# Fitting a minibinder to ribosomal protein bL25

The surface covered by this binder combined exposed strands, a patch of hydrophobic side chains, an acidic loop and a helix rich in carboxylates. It belongs to large ribosomal subunit protein bL25 from Cohnella. All structures and changes in binding described here were predicted by computation, and none was measured.

Target sequence: MSTTLQVQAREATSKGDLRKIRSSGFVPGVVYGKGLDSPTRISVDGKDLSAMLRSHPHAVIEIDIPGAGKHPVMMAELQRDSLSRQVTHIDFRRINMNEKITTSARLDVTGTSPGEKEGGMLQMILHEIEIECYPKDIPDSITVDVSGLEMGENLSISDLTLPSGVEAKQDPETVIIAVLAPQKERTEDEVDAINDETEENRKQHEAAVAVEKDV

Starting minibinder, 66 residues: SKRRYYYQEAKNGFRFVWWTDDDTGYKYFLFFKKGKYRLYEVDRDGNAKELEVTDDDIRLMKKLFQ

Folding the sequences together gives this model.
């Protein structure tokens, strides 16, 4: 069941016109993609847009453009003011429900890591992954079960259980989550000093095992 | 230089090193798994980007786990 977002077609294109749209509580945007003759300029109620972004930002939604009909789309780009963080522009891409698409899926952690119970810190490296699937198969999230994750271990994309119809589009060895045990640390200066110590120890070991010559 | 490297090795031999760039606040994660090195940069918003591993990165890992 897709969410329907009401939008209006707009002719306004100047900075002044766009500022007036935003001051009225609307967000200017554009819809483009297969099945549209040309990009369609729209505006959408800022409250409606914020609700959609809060609940299902990567979902397939239906936009209803008066006089142009209903179209299945996904958010393609989002522009925010760097200071206020308010959305200033939204791009929607019209999609074909019968073609696979590449999109991002959020990772949700479940279970309790044994490493975490032992005092480790669970660190997500990736909060989402790239997937390919038909639009109807886009999951709300992909569960990452950390119940077997011990201290110092990690999970890769290949360790995920993907929903039916969903294929990961990143290197399966890409690390997504690890259990940190930051009890060991070195400063950069200490690492540089190890360089001299490591070489000396290696030379001593080689001399003890193979040949006595040393420099 | 004032960078601090945090590092650990799992029982299965997987290794990793992480640190923070104090100027940007970005986190870096260098993994060694199944004979391969991989490096990730994570910005302050949590967005990850895989970086090319350099010889210096490999040396760092080897020094910490010698």
């Amino acid at each position: 069941m897709s969410t329907t977002l009401q939008v209006q077609a707009r002719e306004a294109t100047s900075k002044g016109d766009l500022r007036k749209i935003r001051s009225s509580g609307f967000v200017p945007g554009v819809v483009y993609g297969k099945g549209l003759d040309s990009p369609t300029r729209i505006s959408v109620d800022g409250k409606d847009l914020s609700a959609m972004l809060r609940s299902h930002p990567h979902a397939v939604i239906e936009i209803d453009i008066p006089g142009a009909g209903k179209h299945p789309v996904m958010m393609a780009e989002l522009q925010r003011d760097s200071l206020s963080r308010q959305v200033t522009h939204i791009d929607f891409r019209r999609i074909n429900m019968n073609e696979k698409i590449t999109t991002s899926a959020r990772l949700d952690v479940t279970g309790t890591s044994p490493g975490e119970k032992e005092g480790g810190m669970l660190q997500m490296i990736l909060h989402e992954i790239e997937i390919e699937c038909y639009p109807k198969d886009i999951p709300d999230s992909i569960t990452v079960d950390v119940s077997g994750l011990e201290m110092g271990e990690n999970l890769s994309i290949s360790d995920l259980t993907l929903p039916s119809g969903v294929e990961a589009k990143q290197d399966p060895e890409t690390v997504i989550i690890a259990v940190l045990a930051p009890q060991k640390e070195r400063t950069e200066d200490e690492v540089d000093a190890i360089n001299d110590e490591t070489e000396e120890n290696r030379k001593q070991h080689e001399a003890a095992v193979a040949v006595e010559k040393d420099v | 230089s004032k960078r601090r490297y945090y590092y650990q090795e799992a029982k299965n031999g997987f290794r990793f090193v992480w640190w923070t760039d104090d100027d940007t606040g970005y986190k870096y994660f260098l993994f060694f798994k199944k004979g391969k090195y991989r490096l990730y940069e994570v910005d302050r918003d949590g967005n990850a980007k895989e970086l090319e591993v350099t010889d210096d990165d490999i040396r760092l890992m080897k020094k910490l786990f010698q």

Each trial mutated the incumbent, the best design so far, and was judged against it. All mutations were in the binder.

## The binder's sheet

Trial 1, K27H in strand 3, left predicted binding essentially unchanged. Neither the starting design nor this variant could be placed reliably on the target, so there were no contacts to compare. The start remained the incumbent.

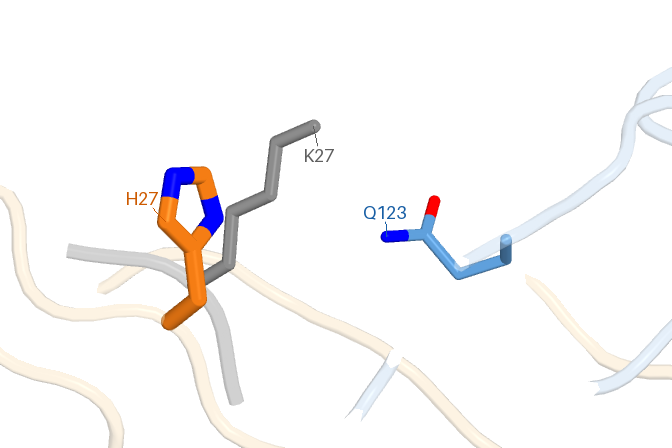
K27H near target Q123, with the old side chain gray, the new one orange and target residues blue. The close-ups each come from a single predicted structure, whose polar contacts are dashed; only those that persist from model to model count as bonds in the text.

In trial 2, F14T+G46M improved the modelled interface and became the incumbent. The binder now had a credible placement: its T14, in strand 2, grazed target N154, and the backbone of its M46, in strand 5, hydrogen-bonded to target H127. Neither mutation could be credited alone.

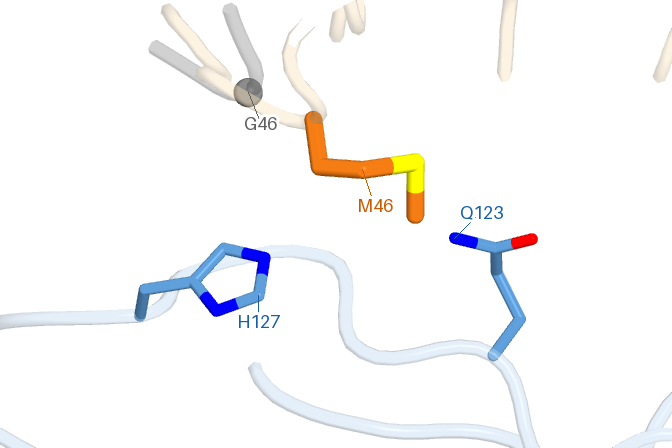
G46M beside target Q123 and H127.

## The first strand, the helix and the rim

Trial 3, R3I+Y5E, was far inferior by the score. Binder R3 and Y5 had paired backbone to backbone with target E188 and R186, respectively. Both had rested against target E188, and the tyrosine also against V191. The variant had no dependable placement. Removing a positive charge and adding a negative one beside this acidic stretch plausibly disturbed the pairing.

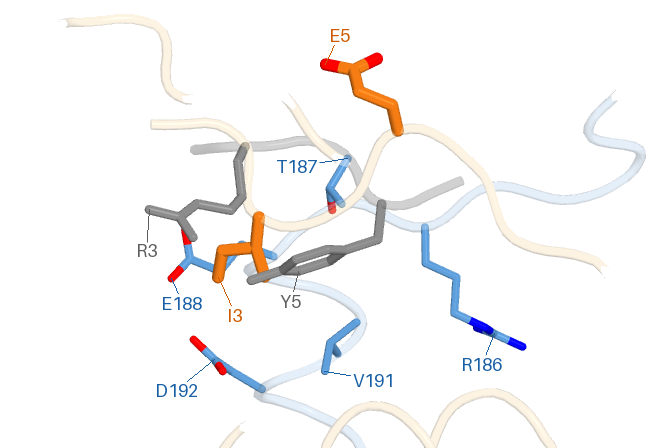
R3I+Y5E laid onto the earlier design's pose, near target R186, E188, V191 and D192.

Predicted binding was reduced in trial 4, K34R+L64F. Binder K34, in a loop, had formed a salt bridge with target E173, while L64, in the binder's helix, had lain against target R186. The mutations preserved charge and hydrophobicity but added bulk. The binder's position became uncertain, leaving the cause unresolved.

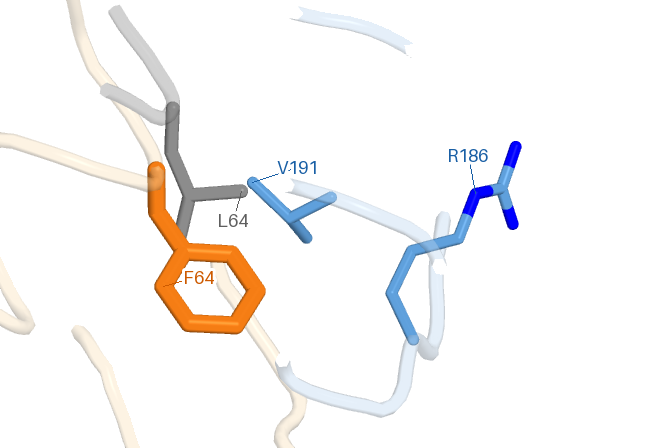
L64F near target R186 and V191.

Trial 5, Y6M in strand 1, made no appreciable difference to predicted binding. Tyrosine had touched target P182 and E185, whereas methionine reached only E185, suggesting that the ring's contact with proline was dispensable. The incumbent kept Y6.

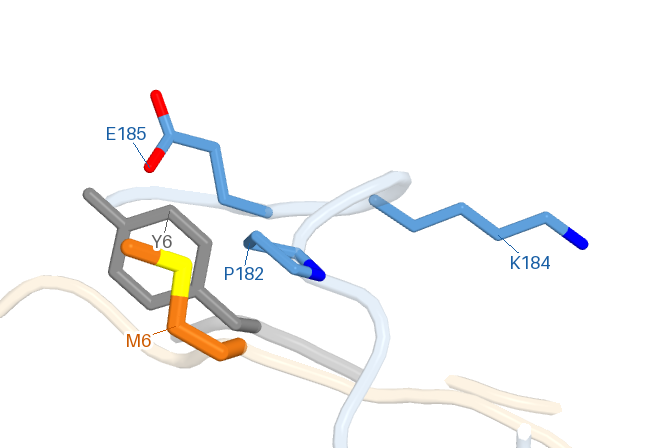
Y6M with target P182, K184 and E185.

With M46R in trial 6, predicted binding was again about level. Methionine had bonded to target H127 through its backbone; arginine both hydrogen-bonded to that histidine and leaned on it. Binder K2 also gained a salt bridge to target D189. The extra contacts brought no evident benefit, and M46 stayed.

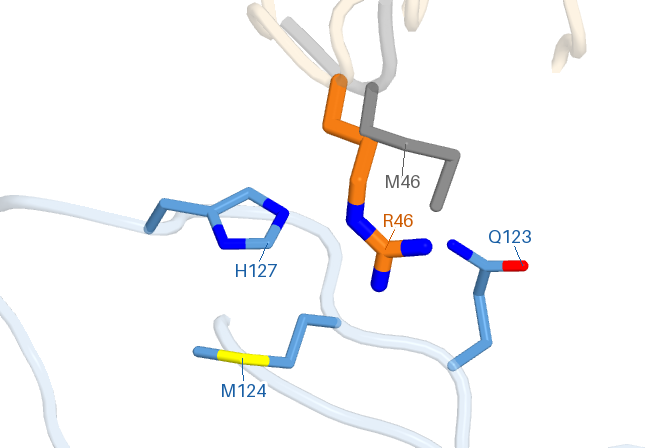
M46R near target Q123, M124 and H127.

The modelled interface deteriorated in trial 7, K63R+L64Y. Binder K63 had hydrogen-bonded to the backbone of target V191 and lain along V191 and I194, while binder L64 met target R186. The variant could not be positioned with confidence. Both trials with an aromatic residue at position 64 lost ground, hinting that a ring fitted poorly, although neither isolated it.

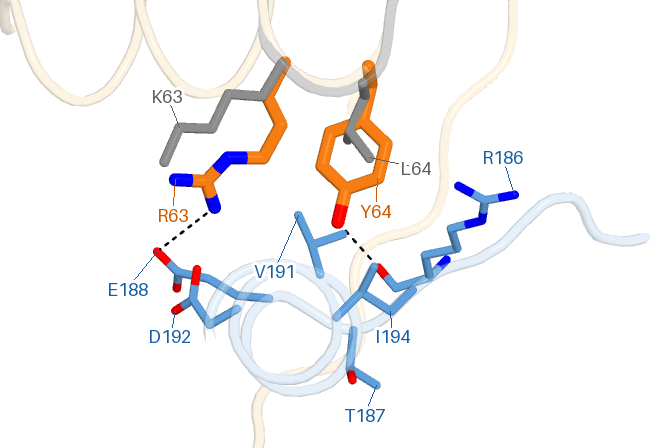
K63R+L64Y among target residues including R186, V191 and I194.

Trial 8, K34V, left predicted binding effectively unchanged and was not retained. Valine still touched target E173 but could not form lysine's salt bridge. Elsewhere, binder K2 paired with target D189 and binder L64 reached target V191. The charge at position 34 therefore appeared optional.

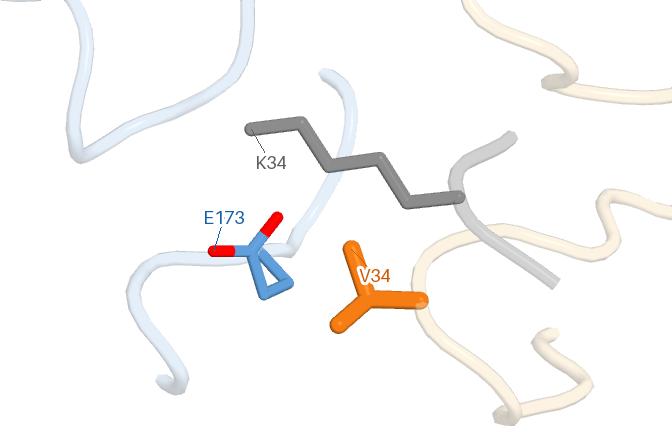
K34V beside target E173.

## The hydrophobic patch and the acidic loop

Trial 9, A48G in strand 5, was superior by the score and became the incumbent. Alanine and glycine alike only brushed target I125 and L126. Binder Q8 gained contact with target A181, and the bridge from binder K2 to target D189 appeared, as it had in neutral variants. The contacts did not clearly explain the gain.

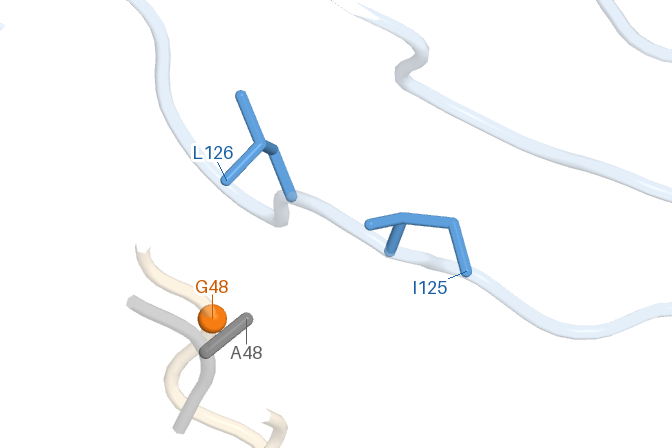
A48G near target I125 and L126.

In trial 10, R38F in strand 4 reduced predicted binding. Arginine had formed a salt bridge with target D171 and a hydrogen bond with T174. Phenylalanine stayed against target D171 and E173 but could supply neither bond, probably making it a poor partner for this acidic loop. The recently gained contacts of binder K2 and Q8 also vanished, and a new bridge from binder K33 to target E173 did not compensate.

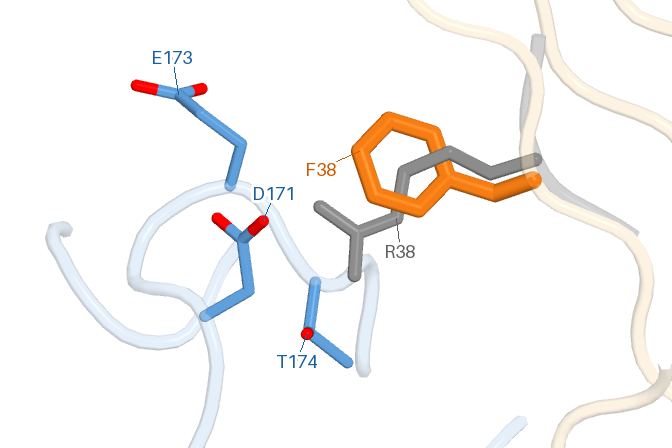
R38F with target D171, E173 and T174.

Trial 11, F32Y in strand 3, was about equal by the score. Neither ring made lasting contact with the target, so the added hydroxyl presumably had little to offer. F32 was kept.

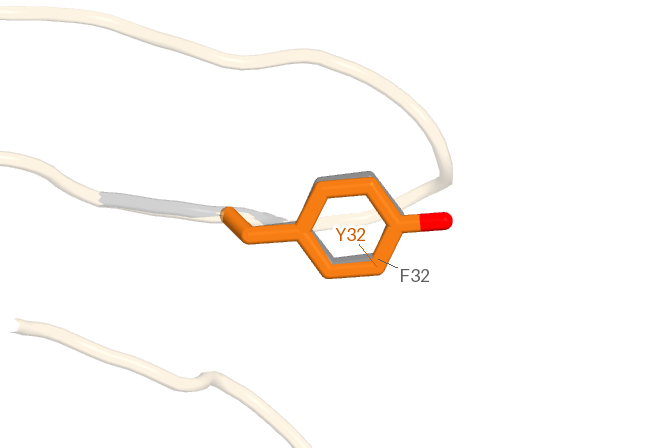
F32Y, with no target residue close enough to be drawn.

The modelled interface deteriorated sharply in trial 12, Y40R+E50D. Binder Y40, in strand 4, had nestled against target I125, T174 and V175 and hydrogen-bonded to the V175 backbone. Arginine instead met I125 and L126, bonding to the I125 backbone, and binder F31 lost contact with target A178. In strand 5, shortening E50 removed only a marginal touch on target T174. Losing the ring from a hydrophobic patch seemed the likelier cause, though the mutations were not separated.

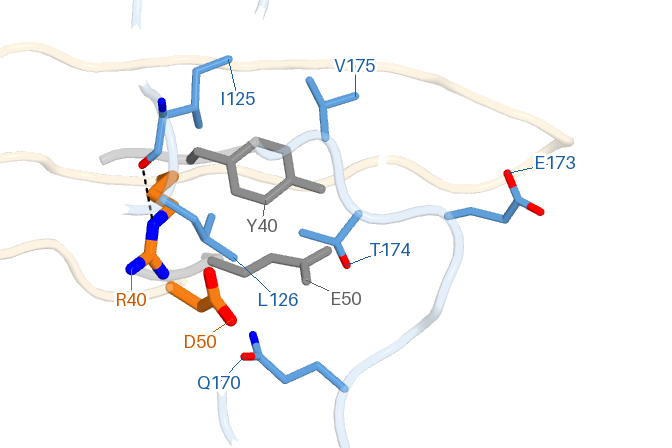
Y40R+E50D near target I125, L126, T174 and V175.

## The paired strands and the face of the sheet

Trial 13, Y5F+Y7H in strand 1, was inferior by the score. Both positions kept their backbone pairing, with target R186 and K184 respectively, and F5 retained tyrosine's packing. H7 gained a hydrogen bond to the target K184 backbone but lost contact with E185. Binder R4 also left target T187, and binder K63 lost its bond to target V191. Backbone pairing alone apparently could not preserve the fit.

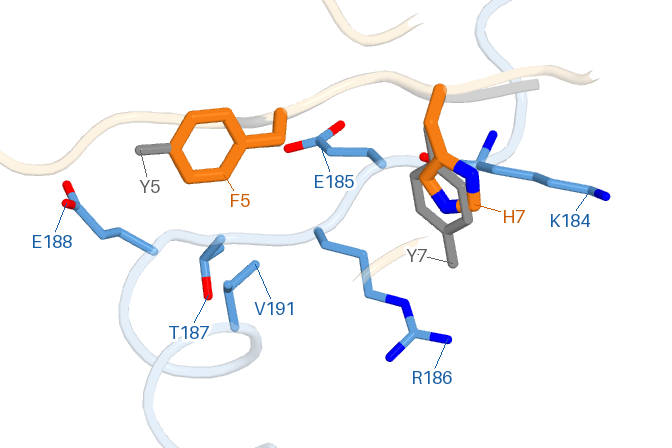
Y5F+Y7H alongside target K184, E185, R186, E188 and V191.

Predicted binding was greatly improved in trial 14 by F16T, which became the incumbent. This strand 2 position touched target L180 both before and after. Around it, binder Q8 shifted its packing from target A181 to M151 and G152, and binder N12 gained a hydrogen bond to target E153. Binder K34 lost its salt bridge, and binder V42 its contact with target I125. Threonine, smaller and well suited to strands, may have let the sheet settle closer to the target around G152.

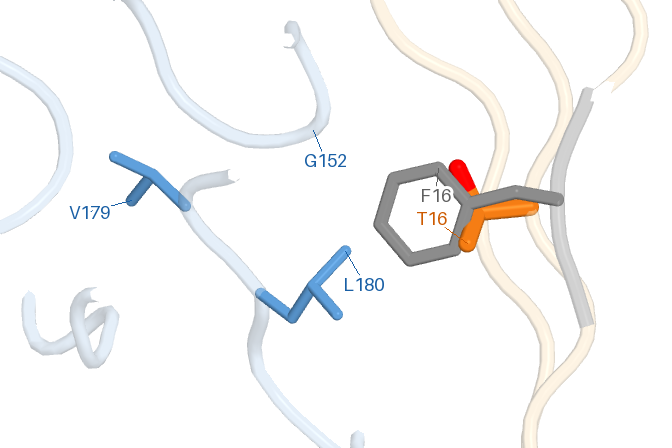
F16T with target G152, V179 and L180.

Trial 15, Y40F, left predicted binding about where it was, and Y40 stayed. Phenylalanine kept the contacts with target I125, T174 and V175 while giving up the hydrogen bond. Together with trial 12, this suggested that the ring mattered more than its hydroxyl.

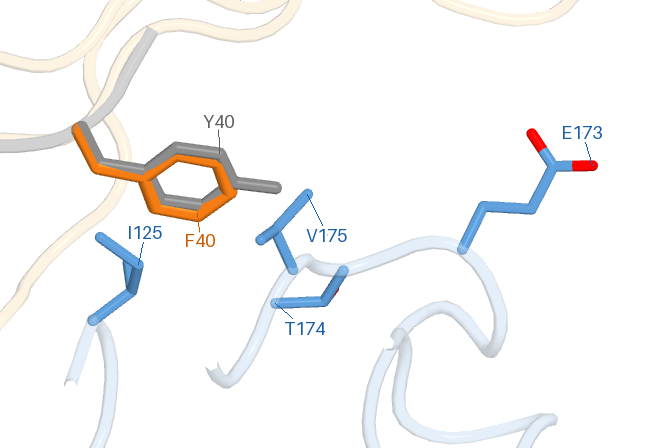
Y40F near target I125, T174 and V175.

In trial 16, A10M+F29L reduced predicted binding steeply. Position 10, in strand 1, still touched target G152, while position 29, in strand 3, kept target Q123 and I125 but lost L180. The contacts that binder Q8 and N12 had gained with F16T disappeared, although other polar contacts formed. Methionine may have crowded the approach to G152, leucine may have covered the patch less well, or both.

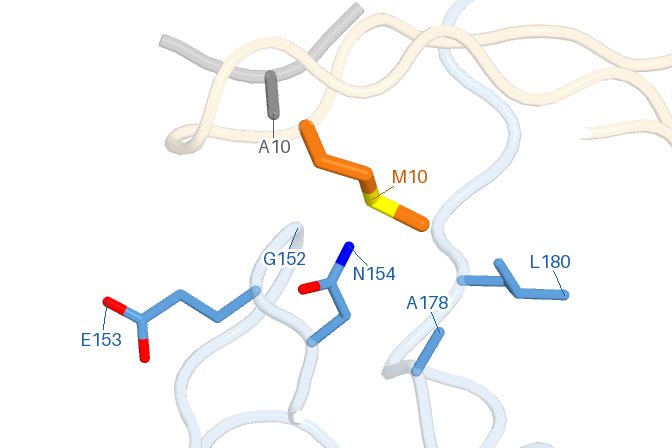
A10M near target G152, E153, N154 and L180, with the old binder laid onto the new pose.

## The whole interface

The best design was that of trial 14. It carried F14T+F16T+G46M+A48G and was far superior to the start by the score.

Final sequence: SKRRYYYQEAKNGTRTVWWTDDDTGYKYFLFFKKGKYRLYEVDRDMNGKELEVTDDDIRLMKKLFQ

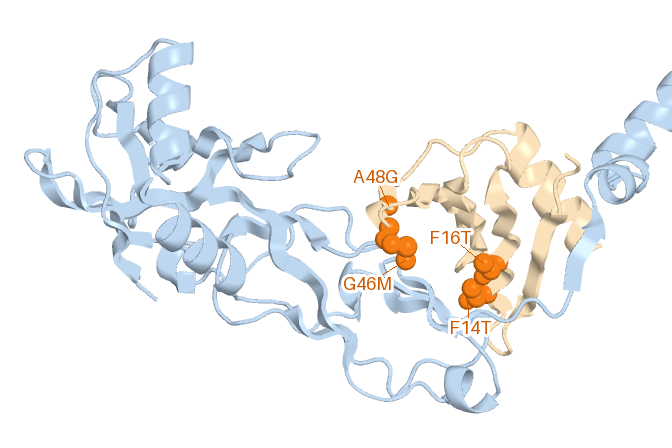
The final complex, with the target pale blue, the binder pale orange and side chains that differ from the start as orange spheres.

The predictions favored a binder whose R3, Y5 and Y7 paired along the target backbone from K184 to E188. Aromatic binder residues W18, F29, F31 and Y40 covered the patch formed by target I125, V175, A178 and L180, with phenylalanine serving equally at position 40. Positive side chains met the target's acids, notably binder R38 at D171 and E173, while helix residues K63 and L64 rested on target V191 and R186.

Small residues were favored elsewhere: threonine at binder position 16, glycine at 48 and possibly alanine at 10. T14 and M46 helped as a pair, and positions 6, 32, 34 and 46 tolerated the alternatives tried singly. The predictions argued against phenylalanine at 38 and, less certainly because the mutations came in pairs, against acidity or altered tyrosines at 5 and 7, aromatic bulk at 64, and loss of the rings at 29 and 40.